# A nanobody against a deazaflavin-dependent oxidoreductase

The surface this nanobody covers is made of several β-strands, an adjoining loop and a small piece of helix. It belongs to a nitroreductase family deazaflavin-dependent oxidoreductase from Anaerolineae, possibly represented by just one domain. Every structure and binding outcome here is predicted by computation rather than measured.

Target sequence: MMNQIRYFNKRFLNKLLRKLVYLPFGPFALVKHLGRKSGKAYETPIMAFPIQGGFLIALTYGPQVDWYQNVKAAGHCELVWHNKPFVVSQLEAVEPAAAVPLFPQPQRTILKSMGLVHDFVKMSTA

Starting nanobody: QVQLQESGGGLVQAGGSLRLSCAASGNISSFFAMGWYRQAPGKEREFVAAIYRNGKAHYADSVKGRFTISRDNAKNTVYLQMNSLKPEDTAVYYCASSSHDYWGQGTQVTVSS

Modelled complex:
């Protein structure tokens, strides 16, 4: 049965992905945020792309995901990118026509090919 | 390592006020937020308020408009001003870092009717 091998690999892969966000290279970053009602601490892996004045994020699951709602409610979060912490002071939705060209290749083409061109956020850093 | 110590709890009549303090041994600026939580006997710990490094605050619905969280980075201290206290606010109040790795030992707040 392949399910046991896939289950084991999924748990192992999740542990590995949590470690990959602390690398000083690559596309992974970690958003640290608090639950809107619970106050519970969360750390969510995302992909972040540096731009002038901050970071550009593609909301691959749309704007209703819990981490984004928590950060919007707070107006503030911490982003750990390449093992360096950044204070995010502002989040702004960015129009796809303005956001997509800011991604470097091959990321721009990948986003287009996957249809991930609808929801973008700029994280302004201090 | 950061050690947290709460103070300012006590007995107060309904409608009264208390100010809680959370003194840290250092480095509260290393956390993006600090928070207050409370636990009544036989109940689960619940969120009260959090304050972010930029000064923005967030509150549980049950305390909005009555409680105010603040911080003094020079003193490494977080405060919780509690006004219009109700008997249901009776609990042990804890201060915690945003990671929840560091917690104080708690301070008792008792609100009599």
């Amino acid at each position: 049965m392949m399910n046991q091998i896939r289950y084991f690999n999924k748990r192992f892969l999740n542990k590995l992905l949590r470690k990959l966000v602390y690398l000083p290279f690559g596309p992974f970053a970690l958003v640290k945020h608090l639950g809107r009602k619970s106050g519970k601490a969360y750390e969510t892996p995302i992909m972040a792309f540096p731009i002038q004045g901050g970071f550009l994020i593609a909301l691959t699951y749309g704007p209703q995901v819990d981490w984004y709602q928590n950060v919007k409610a707070a107006g503030h979060c911490e982003l750990v990118w390449h093992n360096k912490p950044f204070v995010v002071s502002q989040l702004e939705a960015v129009e796809p026509a303005a956001a997509v060209p800011l991604f470097p290749q091959p990321q721009r083409t990948i986003l287009k090919s996957m249809g991930l061109v609808h929801d973008f956020v700029k994280m302004s850093t201090a | 390592q950061v050690q947290l110590q709460e103070s300012g709890g006590g007995l107060v009549q309904a409608g009264g006020s208390l100010r809680l303090s959370c003194a840290a041994s250092g480095n509260i600026s290393s956390f993006f937020a600090m928070g207050w939580y409370r636990q009544a006997p036989g109940k689960e710990r619940e969120f009260v308020a959090a304050i972010y490094r930029n000064g923005k605050a967030h509150y549980a619905d049950s305390v909005k408009g009555r409680f105010t969280i603040s911080r003094d980075n020079a003193k490494n201290t977080v405060y919780l001003q509690m006004n219009s206290l109700k008997p249901e606010d009776t609990a042990v109040y804890y201060c915690a870092s945003s990671s929840h790795d560091y917690w104080g030992q708690g301070t008792q707040v008792t609100v009599s009717s």

Residues are numbered sequentially along each chain, without an antibody numbering scheme, and belong to the nanobody unless marked as the target's. Each design is built on, and compared with, the best so far, called the baseline. The starting nanobody has no reliable predicted placement on the target.

## CDR1 and CDR2

The first design changes alanine 50 to glutamate in CDR2, where no contacts can yet be assigned. It comes out behind in the prediction and is dropped. The placement stays uncertain, so no contact explains the result.

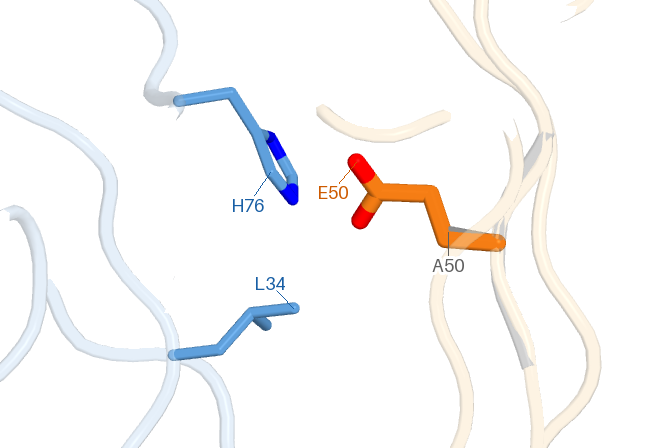
Alanine 50 to glutamate near target Leu34 and His76, overlaid on the new pose, with the old side chain gray, the new one orange and target residues blue. These views use one predicted model apiece and draw its polar contacts as dashes; a bond that most other predictions lack is treated as absent in the text.

Next comes phenylalanine 32 to aspartate in CDR1, again with no known partners. The predicted effect is negative. Trading an aromatic ring for a charge leaves the nanobody without a dependable pose, and the start remains the baseline.

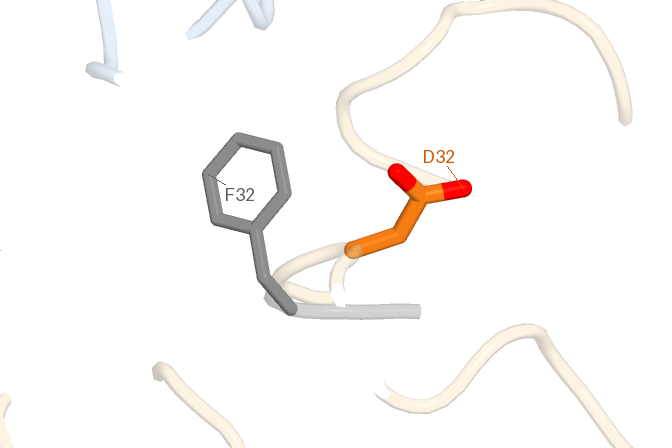
Phenylalanine 32 to aspartate, with no target residue near enough to draw.

Two CDR2 changes come together: tyrosine 52 to methionine and asparagine 54 to tyrosine. Neither old residue has an assignable contact. Predicted binding is greatly improved, and this becomes the baseline. In the pose that emerges, Met52 rests on target Leu34 and His76, while Tyr54 hydrogen-bonds to target His76 and lies against that residue, Cys77 and Val87. A broad ring with a polar tip plausibly suits this mixed surface, though the two changes share the credit.

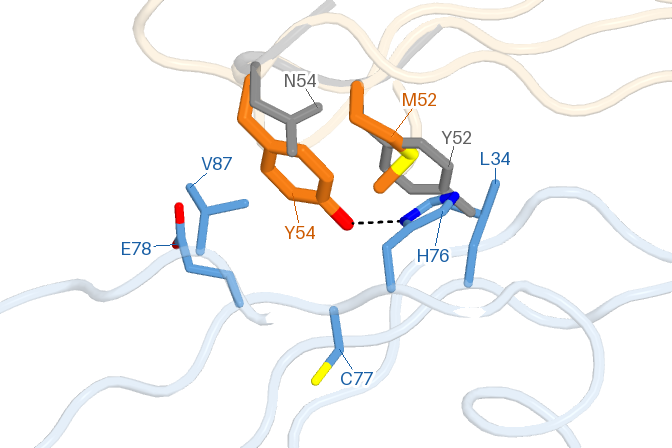
Tyrosine 52 to methionine and asparagine 54 to tyrosine, with target Leu34, His76, Cys77, Glu78 and Val87.

The following design changes arginine 53 to lysine and tyrosine 54 to phenylalanine. Arg53 forms a salt bridge with target Glu78, close to the like charge of target Lys32, and Tyr54 makes the contacts just described. The pair comes out behind in the prediction and is not kept. Lys53 preserves the salt bridge, but Phe54 loses the hydrogen bond and the contact with target Cys77, and His58 lets go of target His76. The missing hydroxyl may matter, although its effect is not isolated.

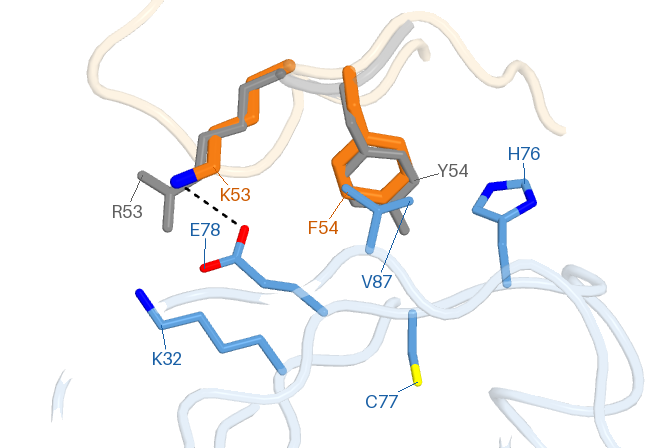
Arginine 53 to lysine and tyrosine 54 to phenylalanine, with target Lys32, His76, Glu78 and Val87.

## CDR3 and its partners in CDR2

Tyrosine 54 to leucine is paired with histidine 100 to aspartate. Tyr54 is bonded to target His76, while His100, in CDR3, hydrogen-bonds to the backbone of target Ser38 and leans on target Lys40. Predicted binding is sharply reduced, so the baseline stands. No trustworthy pose remains, and the loss of either ring could be responsible.

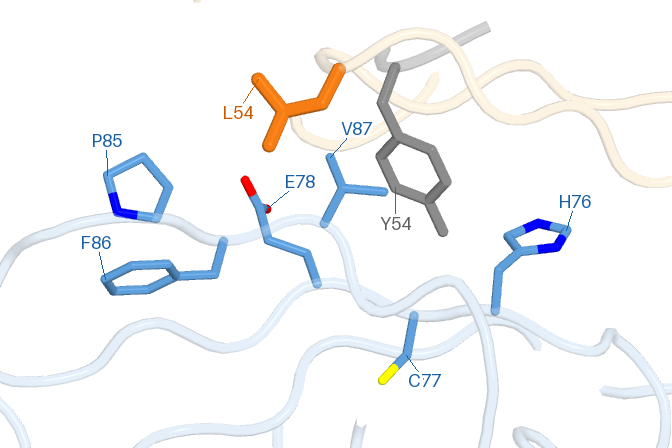
Tyrosine 54 to leucine, with target His76, Cys77, Glu78 and Val87.

Serine 98 to arginine alters a residue whose backbone hydrogen-bonds to that of target Ala41. The predicted effect is negative, and serine stays. Arg98 instead bonds to the backbone of target Ser38 and lies against the similarly charged target Lys40. Phe32, His58 and His100 each lose a contact, suggesting that the long, positive side chain unsettles the fit.

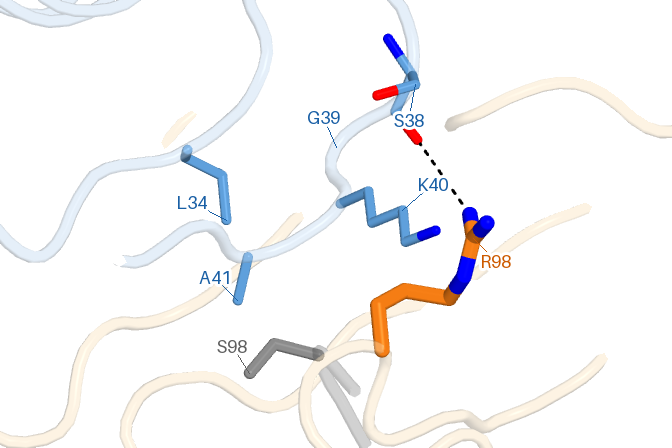
Serine 98 to arginine, with target Ser38, Lys40 and Ala41.

Histidine 58 to serine shrinks a CDR2 residue that touches target Leu34, Ala74 and His76 and hydrogen-bonds to the last of these. The design comes out ahead in the prediction and is the new baseline. Ser58 keeps only the hydrogen bond, and Phe32 leaves target Glu78. However, Tyr54 now reaches target Glu78, Lys56 meets target Ser89, and the Ala57 backbone bonds to target His76. The smaller side chain probably lets CDR2 settle more closely.

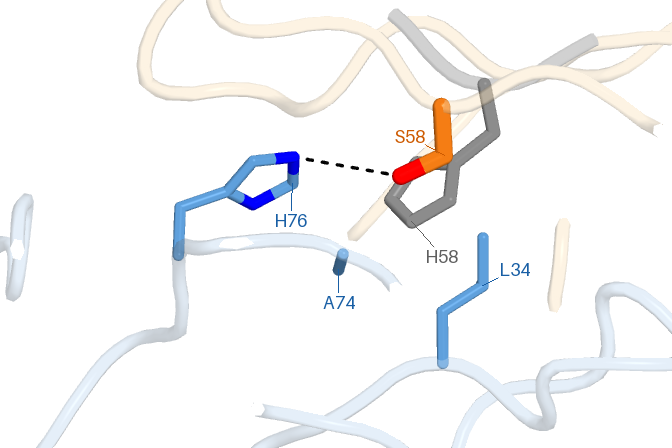
Histidine 58 to serine, with target Leu34, Ala74 and His76.

Methionine 52 to tyrosine is combined with arginine 53 to tyrosine. Met52 rests on target Leu34 and His76, and Arg53 pairs with target Glu78 beside target Lys32. Predicted binding is improved, and both changes carry forward. Tyr52 covers the same partners, while Tyr53 lies on target Glu78 and hydrogen-bonds to it. Ala33 gains target Leu34 and Ser58 gains target Ala74, though Phe32, Tyr37 and Tyr54 each give up a contact. Engaging the glutamate without bringing a positive charge near the lysine may help, but the two changes cannot be separated.

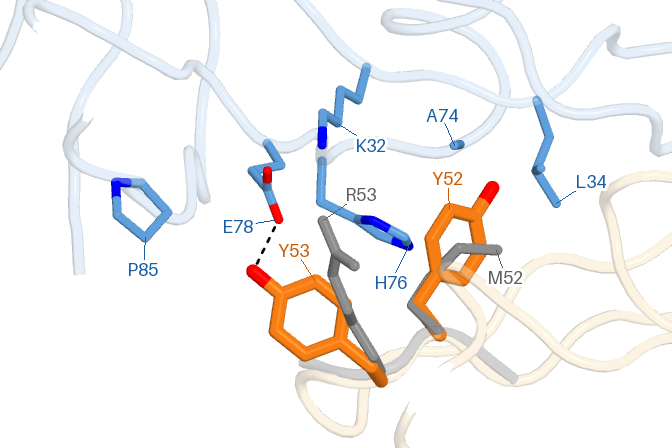
Methionine 52 to tyrosine and arginine 53 to tyrosine, with target Lys32, Leu34, His76 and Glu78.

Back in CDR3, serine 99 to leucine replaces a residue that only grazes target Lys40. The design falls far behind in the prediction and is dropped. Leu99 finds no consistent partner on the target, and the contacts do not explain so large a loss.

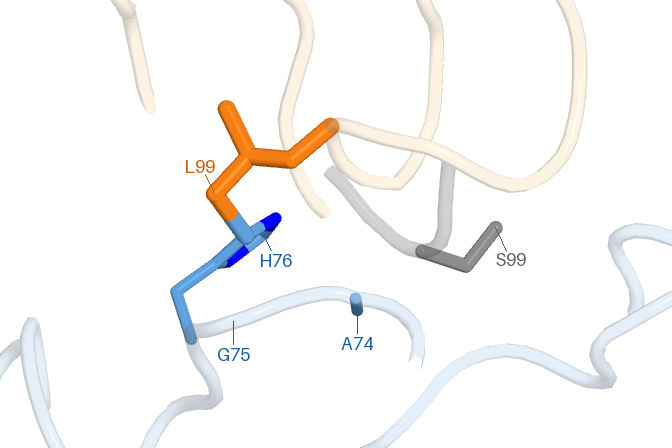
Serine 99 to leucine, overlaid on the new pose, with target Ala74, Gly75 and His76.

Serine 98 to arginine returns on the updated baseline, where Ser98 still pairs with the backbone of target Ala41. The predicted effect is strongly negative, and the change is again rejected. This time the pose itself becomes uncertain, consistent with arginine fitting poorly near target Lys40.

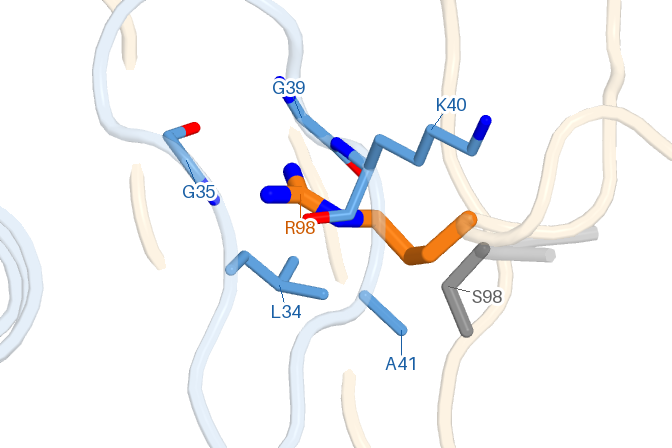
Serine 98 to arginine, overlaid on the baseline pose, with target Leu34, Lys40 and Ala41.

## Around target His76 and Leu34

Alanine 57 to glutamine lengthens a residue whose backbone bonds to target His76. Predicted binding is greatly reduced, so alanine stays. With no reliable pose the cause is unclear, though a larger side chain might disturb this stretch of backbone.

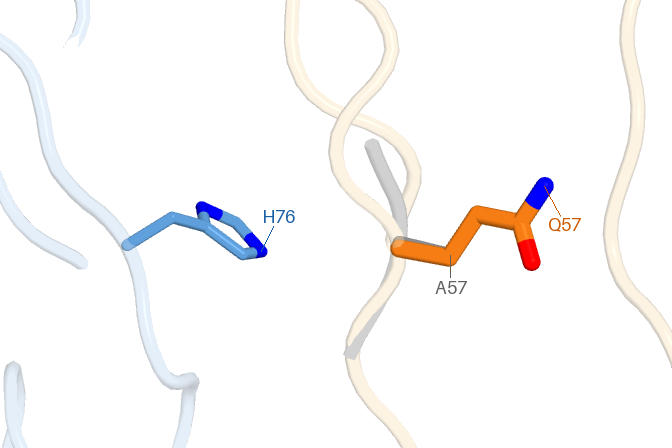
Alanine 57 to glutamine, overlaid on the baseline pose, with target His76.

Tyrosine 52 to tryptophan comes with tyrosine 54 to glutamine. The first ring rests on target Leu34 and His76, and the second spans target His76, Cys77 and Val87. The design comes out far behind in the prediction and is set aside. Trp52 adds target Cys77 and Tyr37 regains a hydrogen bond to the target Ser38 backbone, but Gln54 touches only target Val87, and Ser58 leaves target Ala74. Lost contact at position 54 is a likely contributor.

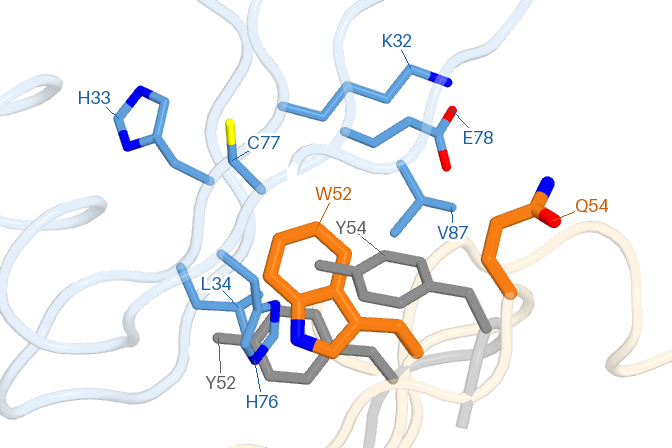
Tyrosine 52 to tryptophan and tyrosine 54 to glutamine, with target Leu34, His76, Cys77 and Val87.

Another design changes tyrosine 52 to leucine and serine 98 to threonine, at the contacts with target Leu34 and His76 and with the target Ala41 backbone, respectively. The predicted effect is strongly negative, and neither change is kept. Those contacts survive, Thr98 adds target Leu34, and Phe32 reaches target Ala41. Yet Ala33 and Ser58 lose their packing, and His100 loses its bond to target Ser38. Either change may have shifted the surrounding loops.

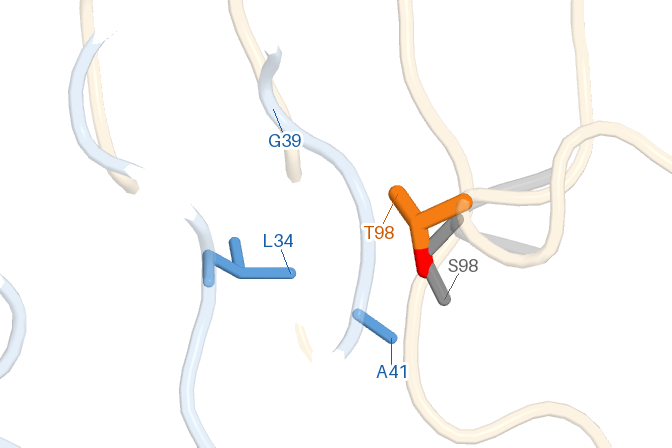
Serine 98 to threonine, with target Leu34, Gly39 and Ala41.

## CDR1 and CDR2 on the target's strands

Phenylalanine 32 to leucine replaces a ring lying across target Lys32, His33, Leu34 and Glu78. Predicted binding is essentially unchanged, and the baseline keeps phenylalanine. Leu32 holds all those partners except the glutamate. Tyr37 gains a bond to the target Ser38 backbone, while Ala57 and Ser58 lose their contacts. Nonpolar bulk appears to be enough at position 32.

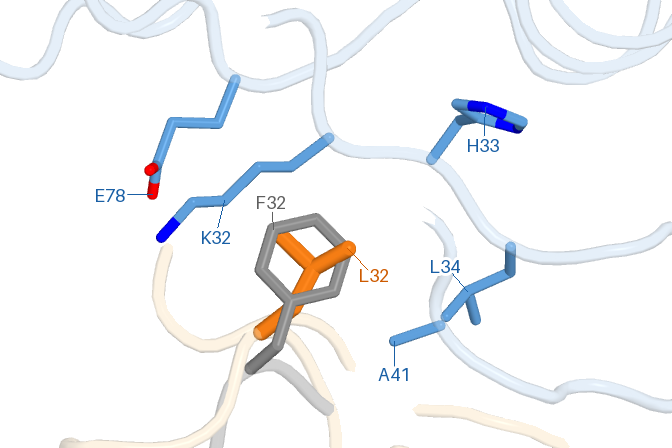
Phenylalanine 32 to leucine, with target Lys32, His33, Leu34 and Glu78.

Tyrosine 54 to asparagine, made alone, restores the starting residue where the ring meets target His76, Cys77 and Val87. Predicted binding is sharply reduced, and tyrosine stays. The pose is no longer dependable, which isolates the importance of Tyr54. Asparagine can form hydrogen bonds but presumably lacks the reach and surface needed.

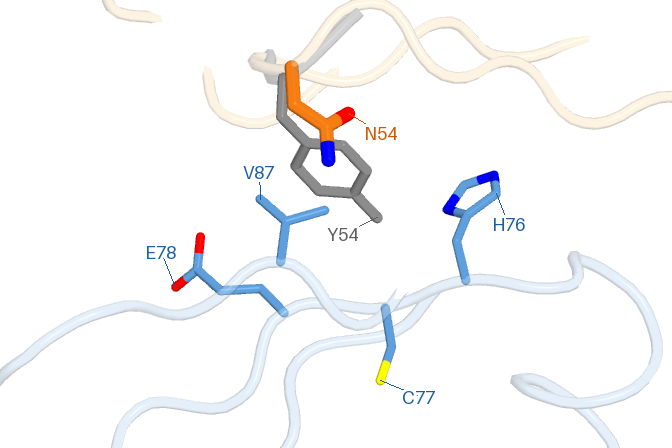
Tyrosine 54 to asparagine, overlaid on the baseline pose, with target His76, Cys77 and Val87.

Phenylalanine 32 to aspartate is now joined by tyrosine 54 to glycine, replacing the rings over target Leu34 and target His76. The design lands far behind in the prediction and is discarded. It has no reliable placement, plausibly because two packing surfaces vanish at once.

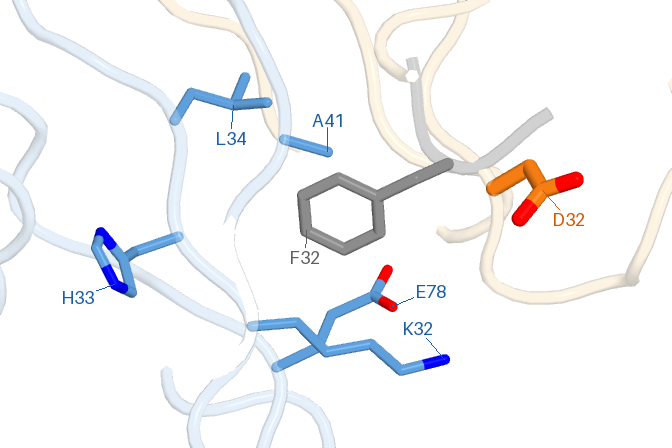
Phenylalanine 32 to aspartate, with target Lys32, His33, Leu34 and Glu78.

Phenylalanine 32 to glutamate accompanies lysine 56 to asparagine. Phe32 covers target Lys32 through Leu34 and Glu78, and Lys56 lies along target His76 and Ser89. The predicted effect is strongly negative, leaving the baseline in place. The pose is again uncertain. A negative charge may sit badly near target Leu34 and Glu78, but the shortening at position 56 could also contribute.

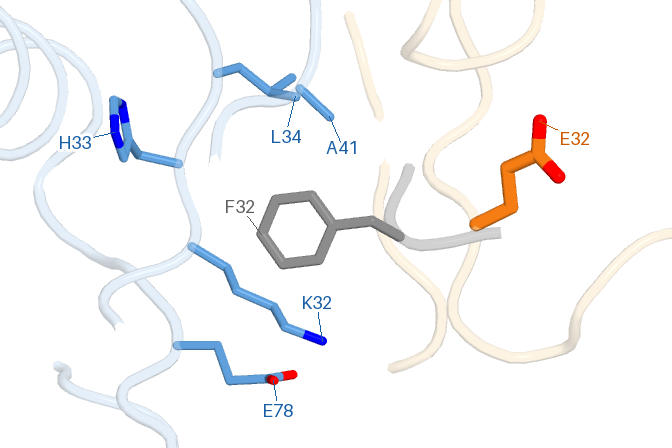
Phenylalanine 32 to glutamate, with target Lys32, His33, Leu34 and Glu78.

Tyrosine 54 to valine is paired with serine 58 to asparagine. Tyr54 spans target His76, Cys77 and Val87, and Ser58 touches target Ala74. Predicted binding is greatly reduced, and the pair is rejected. Asn58 keeps its partner, but Val54 reaches only target Val87. Tyr53 stops packing on target Glu78 and Ala57 loses its bond to target His76, although Tyr37 gains one to target Ser38. Valine is probably too short, with the part played by Asn58 unresolved.

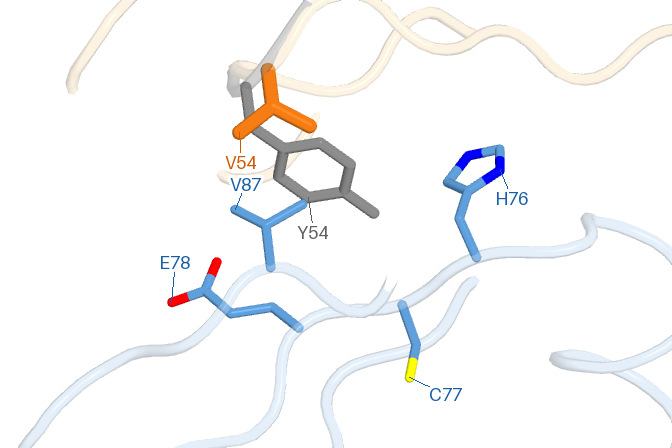
Tyrosine 54 to valine, with target His76, Cys77, Glu78 and Val87.

## The whole interface

The best design differs from the start by arginine 53 to tyrosine, asparagine 54 to tyrosine and histidine 58 to serine. It comes out far ahead of the start in the prediction, with a confidently modelled interface.

Final nanobody: QVQLQESGGGLVQAGGSLRLSCAASGNISSFFAMGWYRQAPGKEREFVAAIYYYGKASYADSVKGRFTISRDNAKNTVYLQMNSLKPEDTAVYYCASSSHDYWGQGTQVTVSS

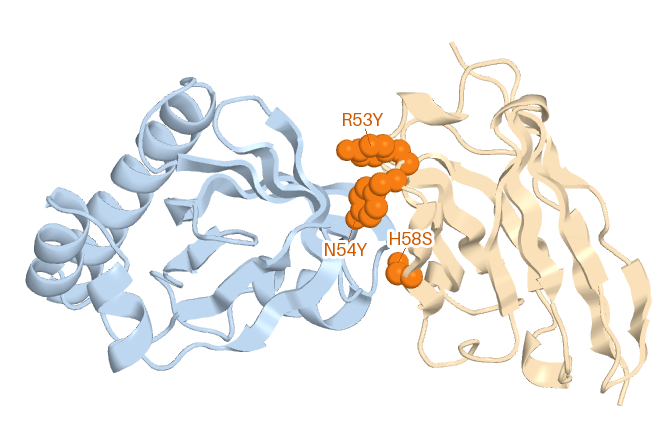
The final complex, with the target pale blue, the nanobody pale orange and the side chains that differ from the start as orange spheres.

The predictions favor a CDR2 gathered around target His76. The strongest preference is for tyrosine at 54, which both hydrogen-bonds to that histidine and covers target Cys77 and Val87. Every design replacing it falls behind, though only asparagine is tested alone. Tyr52 bridges target Leu34 and His76, and Tyr53 engages target Glu78 without a charge, a combination favored as a pair. Lys56 lies along target His76 and Ser89, followed by small residues: alanine at 57 and serine at 58.

In CDR1, the predictions favor phenylalanine or leucine at 32, over target Leu34, and designs with an acid there fare poorly. In CDR3 they favor serines at 98 and 99, with the Ser98 backbone paired to target Ala41 and His100 meeting target Ser38 and Lys40. Framework residues Tyr37 and Phe47 also contact the target around Gly39, but are never varied. The clearest things to avoid, by prediction, are arginine at 98, leucine at 99, glutamine at 57 and the loss of tyrosine at 54.